How does a small protein hold on to a surface where greasy side chains, histidine rings, charges and exposed backbone lie side by side? Each calls for a different partner, and every partner has to fit the space available. That is the problem posed by this site, a stretch of strands and loops on a CULT domain-containing protein from jawed vertebrates. The binder is a nanobody, with three variable loops, CDR1 to CDR3, on a supporting framework. All structures and binding outcomes here are computational predictions, and none has been measured.

Target sequence: MWLVLVPLLLLPVSRLSGQNASQDSPDELLLCRSCGLEVAASRDLRFVASALALAQRNDTVIGERRVPVQLFQNPQGLRFQVLTFKRAAVHRHWPAEEQFSWFPGHSWAVATCPRCHSHLGWSFQPNVWPRHVTDEEFEESEETFVALIIDRLLQENFAATLLLVPKSYRS

Starting nanobody: QVQLQESGGGLVQPGGSLRLSCAASGTISMFNLMGWYRQAPGKERELVASIVSGGSTHYAESVEGRFTISRDNVKNTLYLQMNSLKPEDTAMYYCRDLQTESWGQGTQVTVSS

A model of the two together, with the target as the first chain:
Amino acid sequence: MWLVLVPLLLLPVSRLSGQNASQDSPDELLLCRSCGLEVAASRDLRFVASALALAQRNDTVIGERRVPVQLFQNPQGLRFQVLTFKRAAVHRHWPAEEQFSWFPGHSWAVATCPRCHSHLGWSFQPNVWPRHVTDEEFEESEETFVALIIDRLLQENFAATLLLVPKSYRS
Amino acid sequence: QVQLQESGGGLVQPGGSLRLSCAASGTISMFNLMGWYRQAPGKERELVASIVSGGSTHYAESVEGRFTISRDNVKNTLYLQMNSLKPEDTAMYYCRDLQTESWGQGTQVTVSS
């Protein structure tokens, strides 16, 4: 007889559940700064290192995790701090382009908010792919990712505090 | 820093056409996302059309098939061709560089019968 009725099931299960369950990791939703649409979640963060980054910061906290933020510069001299995600709810503007890609081996397409069309970042796909693919093909691959501009996002908890507007409208 | 200047607005009869221009200072990079917005009296500013340097375009449903956005990277100029104009198209039209989040000063389009 393998079953013990009382003590062992509660202890092992609770330790295993607490250590392995994704529900123990807080999800932070990331919103479009301009319109508040949910566009990403902290569960979908995936760091993609690039030697082309000008700098990396490791002091950003999202969903109680420290996440690396990479700084890039485009040919116009504009600088962007980005987070990389395995998926995000963005509109992707194909065809993808290889020129000036921040991630060697990947082509980029502009990514915008699907509601308000604000520029949020870029989607990245392998260079060897056709320059135009479907959203399903993009999202099902483990070789694709989306870079989002951190200062064009709001964390859900921060946005909630902004909605509790002070008595003043001064800013 | 990008400076944007719109032109080409005016008064036109319903069914008429206008072409808006937006001159941008500096070189437009291939990473630029440019757009036209409009604001009618008593309404919020809305996206009308956008274009990336690679030529991909997006249109608001209310203007699709009537308006055409284009860009000339040599002249650093964004265009909006507006055909089959309706009174509902009456608004101040703004050029925007969505990458820098910069706005132009606007040009008035008035469609009246």

Residues are numbered sequentially along each chain, without an antibody numbering scheme. Each round alters the current lead, the best design so far, and is judged against it.

## Round 1: position 100

The binder's T100, in CDR3, rests against the target's L78. What does T100Y, a much larger aromatic side chain, do here?

Result: The calculation strongly disfavors it and finds no reliable bound arrangement. A ring can pack well against leucine, but there may be too little room for one here. The starting design remains the current lead.

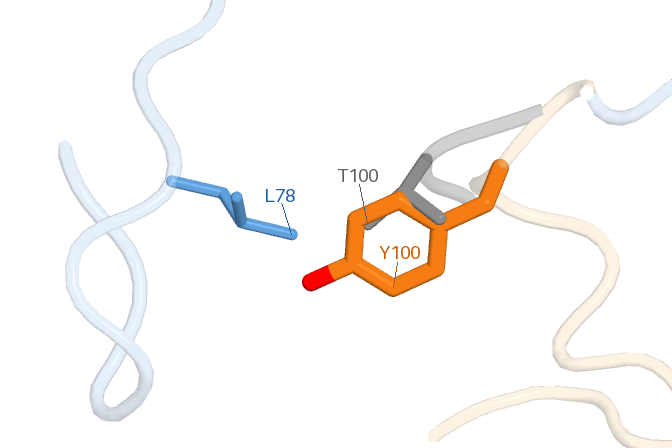
T100Y beside the target's L78, with the old side chain in gray, the new one in orange and target residues in blue. Here and below, any dashes link polar atoms that lie close in one sampled model; the description keeps to bonds found in a majority of the models.

## Round 2: position 27

In CDR1, the binder's T27 only grazes the target's Q76. Does the longer reach of T27Q matter?

Result: Predicted binding is essentially unchanged. Q27 makes a hydrogen bond to Q76, but through its backbone, so the longer side chain seems to add little. The change is not kept.

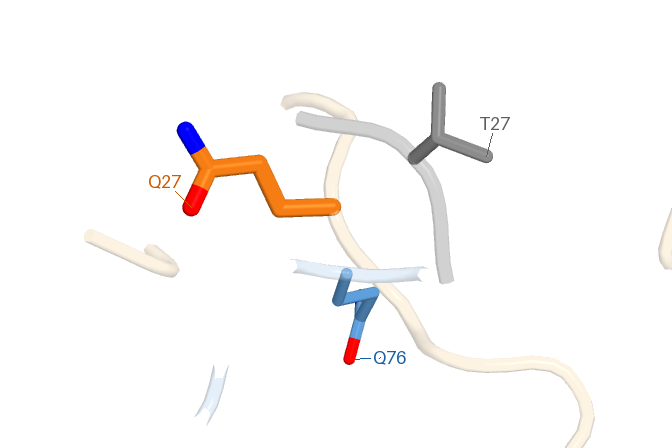
T27Q near the target's Q76.

## Round 3: position 56

The binder's S56, in CDR2, hydrogen-bonds to the backbone of the target's W94. How does the acidic change S56E fare?

Result: The two designs are about level by the score. E56 packs against the target's H93 and hydrogen-bonds to it, giving up the W94 bond in what looks like an even trade. Serine stays.

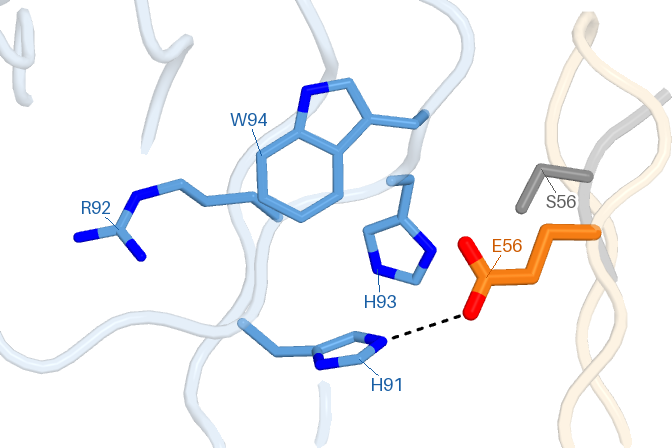
S56E with the target's H91, R92, H93 and W94.

## Round 4: positions 31, 54 and 98

The binder's F31 packs against the target's F100 and W108, G54 brushes E97, and the backbone of L98 hydrogen-bonds to R152. What follows from making F31V, G54N and L98F together?

Result: The modelled interface improves, and this design becomes the current lead. N54 lies against the target's P95 and hydrogen-bonds to the backbone of H93 and P95. F98 keeps the R152 bond and adds packing on S118, while V31 has no consistent contact. The binder's S56 also gains packing and a hydrogen bond with H93. Asparagine's amide suits exposed backbone, but no single change can be given the credit.

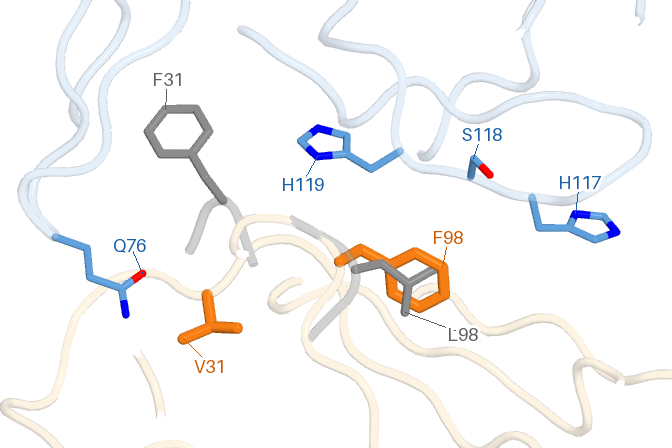
F31V and L98F with the target's Q76, H117, S118 and H119, the two designs superimposed.

## Round 5: positions 33, 56 and 96

The binder's L33 now touches the target's H119, S56 engages H93, and R96 has no regular partner. How does the combination of L33F, S56N and R96D compare?

Result: It is computed to be highly unfavorable, with no dependable binding position, and is dropped. Reversing the charge at 96 might disturb the nanobody's own CDR3, but this round cannot separate the three changes.

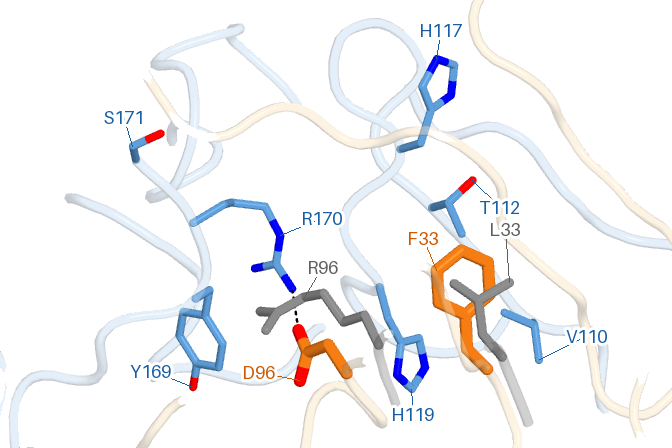
L33F and R96D with the target's V110, T112, H117, H119, Y169, R170 and S171.

## Round 6: position 54

The binder's N54 sits on the target's P95 and bonds to the backbone of H93 and P95. With the acidic E97 nearby, what is the effect of N54R?

Result: Predicted binding is sharply reduced, and the model cannot place the nanobody with confidence. Arginine is probably too long for the close backbone bonds that asparagine makes. N54 is retained.

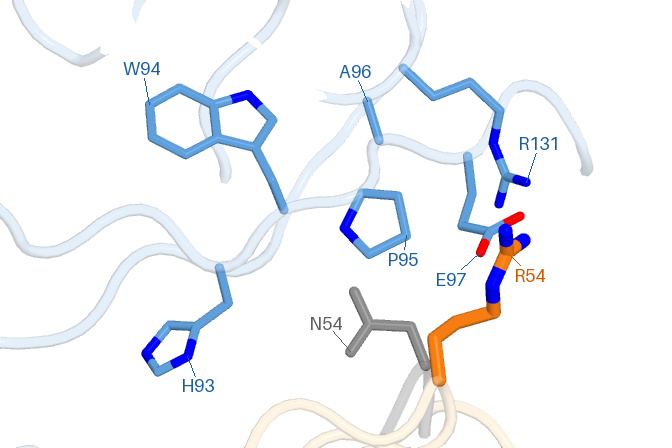
N54R with the target's H93, W94, P95, A96, E97 and R131, the two designs superimposed.

## Round 7: positions 52, 56 and 98

The binder's V52 packs against the target's H93 and V110, S56 contacts H93, and F98 touches S118 while its backbone bonds to R152. What happens with V52R, S56M and F98Y?

Result: The trio is far inferior by the score and yields no trustworthy complex. A charge replaces a nonpolar contact, a hydroxyl is lost and another is added, and any of these could be responsible. The current lead stands.

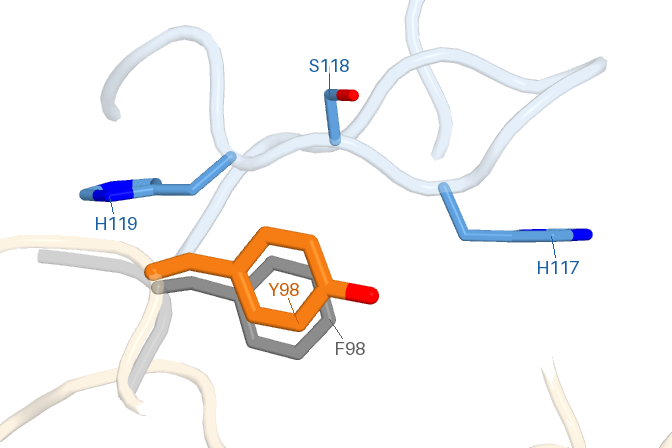
F98Y with the target's H117, S118 and H119, the two designs superimposed.

## Round 8: position 33

The binder's L33, in CDR1, packs against the target's H119. What does L33F do on its own?

Result: The calculation favors it, and it joins the current lead. F33 spans the target's V110, T112 and H119, a patch that a flat ring presumably covers better than leucine does. The binder's S50 gains a hydrogen bond to H117, F98 packs on H117, and N54 reaches E97. In exchange, S56 loses H93 and M30 loses the target's F100. The setback in round 5 therefore appears to involve S56N, R96D or their combination with F33.

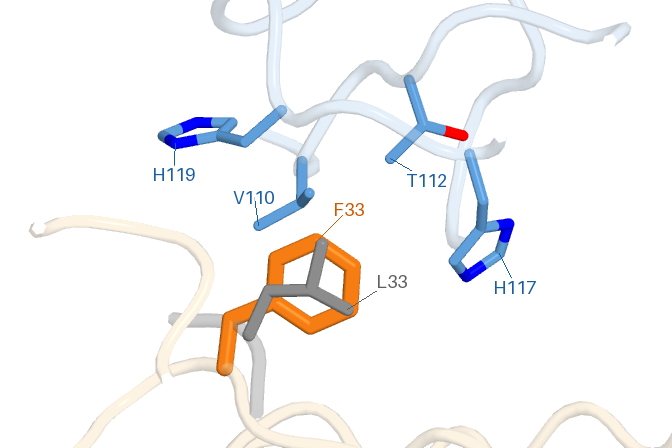
L33F with the target's V110, T112, H117 and H119.

## Round 9: positions 33, 54 and 101

The binder's F33 covers the target's V110, T112 and H119, N54 holds the loop from H93 to E97, and E101 forms a salt bridge with R152. How do the smaller residues of F33I, N54G and E101D perform?

Result: The modelled interface deteriorates severely, leaving no credible bound arrangement, so none is kept. Shortening three contacting side chains at once may remove too much support, though their separate costs are unknown.

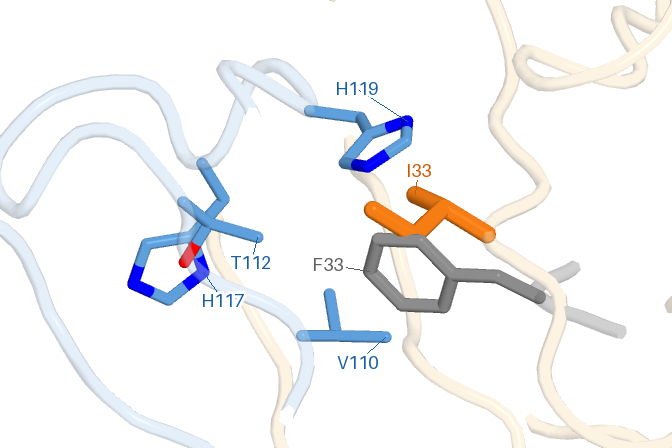
F33I with the target's V110, T112, H117 and H119.

## Round 10: position 101

In CDR3, E101 lies against the target's R152 and pairs with its charge. What comes of the reversal E101K?

Result: Predicted binding is reduced. K101 still packs against R152, but two positive charges now sit close together. Repulsion in place of a salt bridge is the likely cost, and glutamate stays.

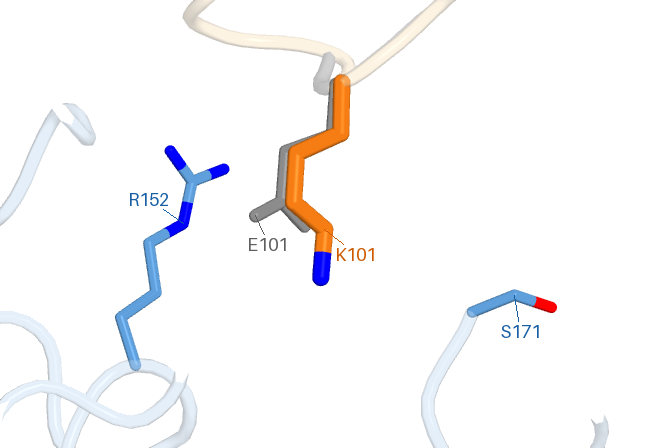
E101K with the target's R152 and S171.

## Round 11: position 54

The binder's N54 bonds to the backbone of the target's H93 and P95 and packs on P95 and E97. How does N54K, slimmer than arginine but also positive, compare?

Result: Lysine is heavily disfavored by the calculation, which settles on no convincing complex. As in round 6, any attraction to E97 apparently fails to make up for losing a compact amide. The change is discarded.

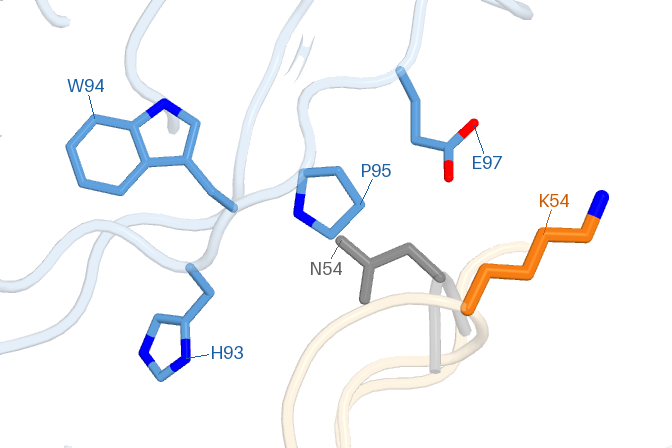
N54K with the target's H93, W94, P95 and E97.

## Round 12: position 52

The binder's V52 nestles against the target's H93 and V110. What does V52R do without the other changes of round 7?

Result: Alone, it is computed to be very unfavorable, and the binding position is again uncertain. A long, charged side chain probably cannot fit this snug contact, which could be enough to explain round 7. Valine remains.

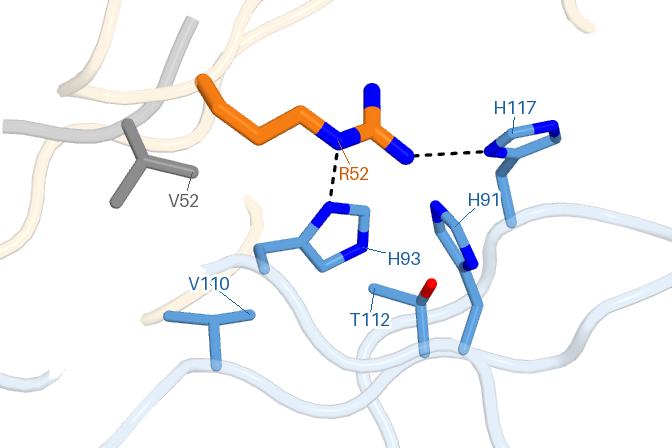
V52R with the target's H91, H93, V110, T112 and H117.

## Round 13: position 30

M30, in CDR1, has no lasting contact with the target in the current lead. What is the effect of M30P, which restricts the backbone?

Result: Predicted binding is improved, and the proline is carried forward. P30 packs against the target's P75 and F100. Its compact ring suits these nonpolar neighbors, and it may also steady the loop in a shape that fits them.

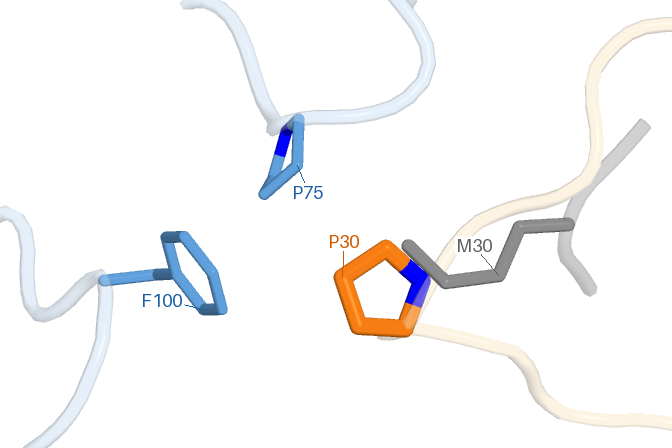
M30P with the target's P75 and F100, the two designs superimposed.

## Round 14: positions 29, 31 and 54

The binder's S29 touches the target's Q76, V31 now packs against P75, F100 and W108, and N54 holds the loop around P95. How do S29Y, V31K and N54D fare together?

Result: This design is markedly inferior by the score, has no well-defined docking, and is set aside. Lysine brings charge to a greasy patch, while aspartate cannot donate hydrogen bonds as asparagine does and may repel E97. Both are plausible causes, as is the bulk of tyrosine.

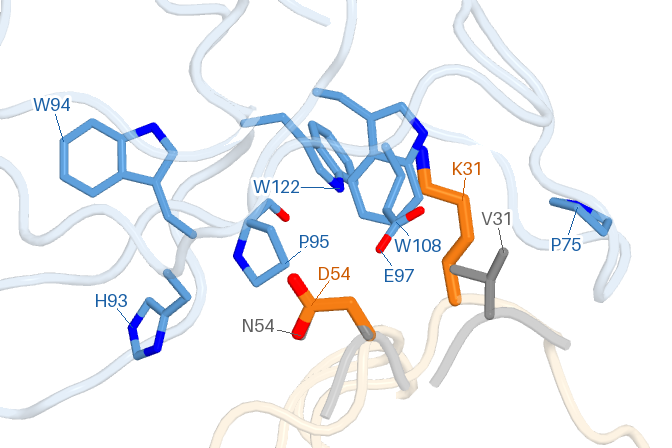
V31K and N54D with the target's P75, H93, W94, P95, E97, W108 and W122, the two designs superimposed.

## Round 15: position 33

The ring of the binder's F33 lies across the target's V110, T112 and H119. What difference does the single added hydroxyl of F33Y make?

Result: The modelled interface deteriorates greatly. Y33 keeps T112 and H119 and hydrogen-bonds to the backbone of H117, but loses V110. The binder's S50 and F98 both let go of H117, although S56 gains a bond to H93 and Q99 packs on H119. Accommodating the hydroxyl seems to shift the ring and its neighbors, at a cost the new contacts do not repay. Phenylalanine is retained.

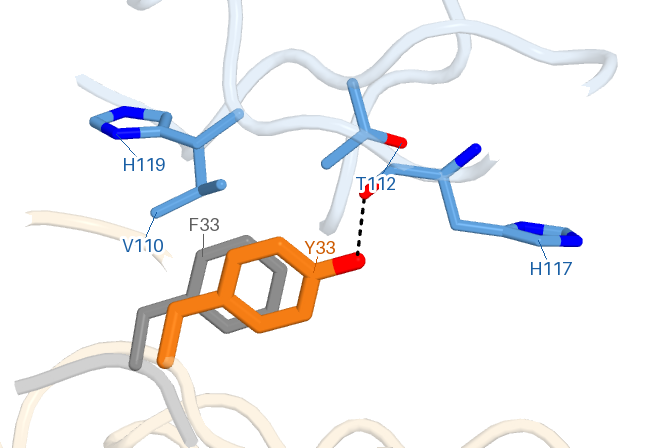
F33Y with the target's V110, T112, H117 and H119.

## Round 16: positions 33, 98 and 101

The binder's F33 covers the patch around the target's V110, F98 packs on H117 with its backbone bonded to R152, and E101 pairs with R152. What results from F33L, F98K and E101Y?

Result: The calculation strongly disfavors the set and gives no secure placement, so the current lead holds. The changes undo round 8, remove the salt bridge and put a positive charge near R152. The penalties may add up.

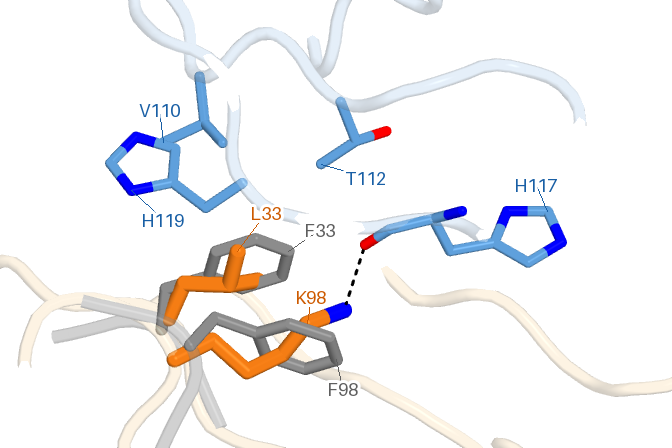
F33L and F98K with the target's V110, T112, H117 and H119.

## Round 17: position 33

The binder's F33 meets the target's V110, T112 and H119 with a rigid ring. How does the flexible, nonpolar chain of F33M compare?

Result: Predicted binding is greatly reduced, and the change is not kept. M33 touches only T112. The binder's S50 loses its bond to H117 and V52 loses V110, while T27 gains packing on Q76. Shape seems to matter as well as greasiness, since methionine is nonpolar yet covers less of the patch.

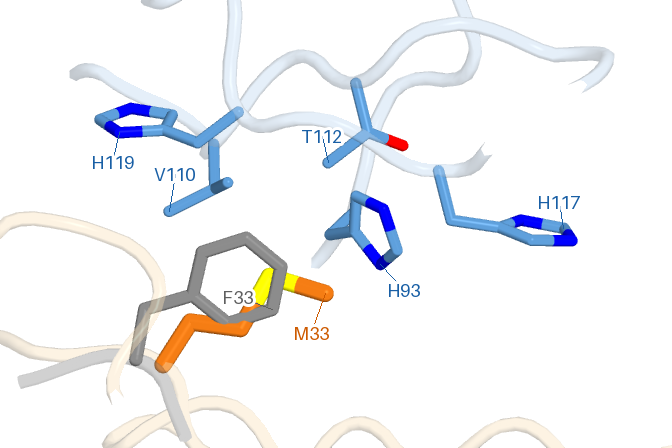
F33M with the target's H93, V110, T112, H117 and H119.

## What this target wants

The best design overall comes from round 13 and carries M30P, F31V, L33F, G54N and L98F. It is far superior to the start by the score, and its interface is predicted with confidence.

Final nanobody: QVQLQESGGGLVQPGGSLRLSCAASGTISPVNFMGWYRQAPGKERELVASIVSNGSTHYAESVEGRFTISRDNVKNTLYLQMNSLKPEDTAMYYCRDFQTESWGQGTQVTVSS

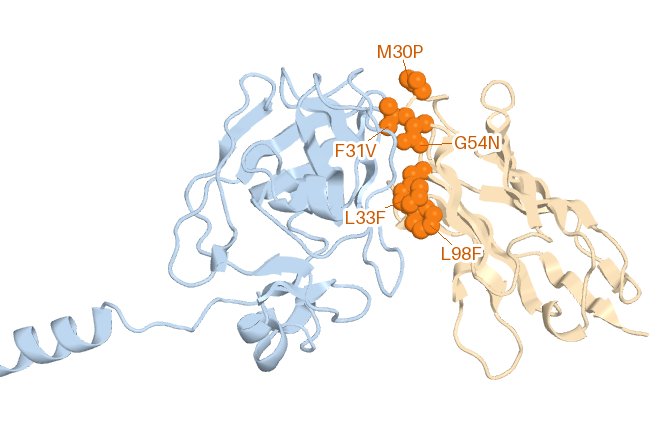
The final complex, with the target in pale blue, the binder in pale orange and the side chains that differ from the start as orange spheres.

In CDR1, the predictions favor shaped nonpolar contacts. The binder's P30 and V31 meet the target's P75 and F100, with V31 also reaching W108. At position 33, phenylalanine covers V110, T112 and H119 and is preferred to leucine, tyrosine and methionine.

In CDR2, they favor compact side chains: valine at 52 against the target's H93 and V110, and asparagine at 54 against the backbone of H93 and P95. Position 56 accepts serine or glutamate, at least in the starting design. The target's H117 is surrounded by the binder's L47, S50, H58 and F98, and the framework's Y37 bonds to the backbone of C116.

In CDR3, the modelled interface relies on the target's R152, which bonds to the backbone of the binder's F98 and Q99 and pairs with the acidic E101. Q99 also bonds to N74, and the small T100 rests on L78.

The predictions argue against long positive side chains at 52 and 54, a positive charge at 101, and tyrosine at 33 or 100. They also caution that a new hydrogen bond can be worth less than the packing it displaces.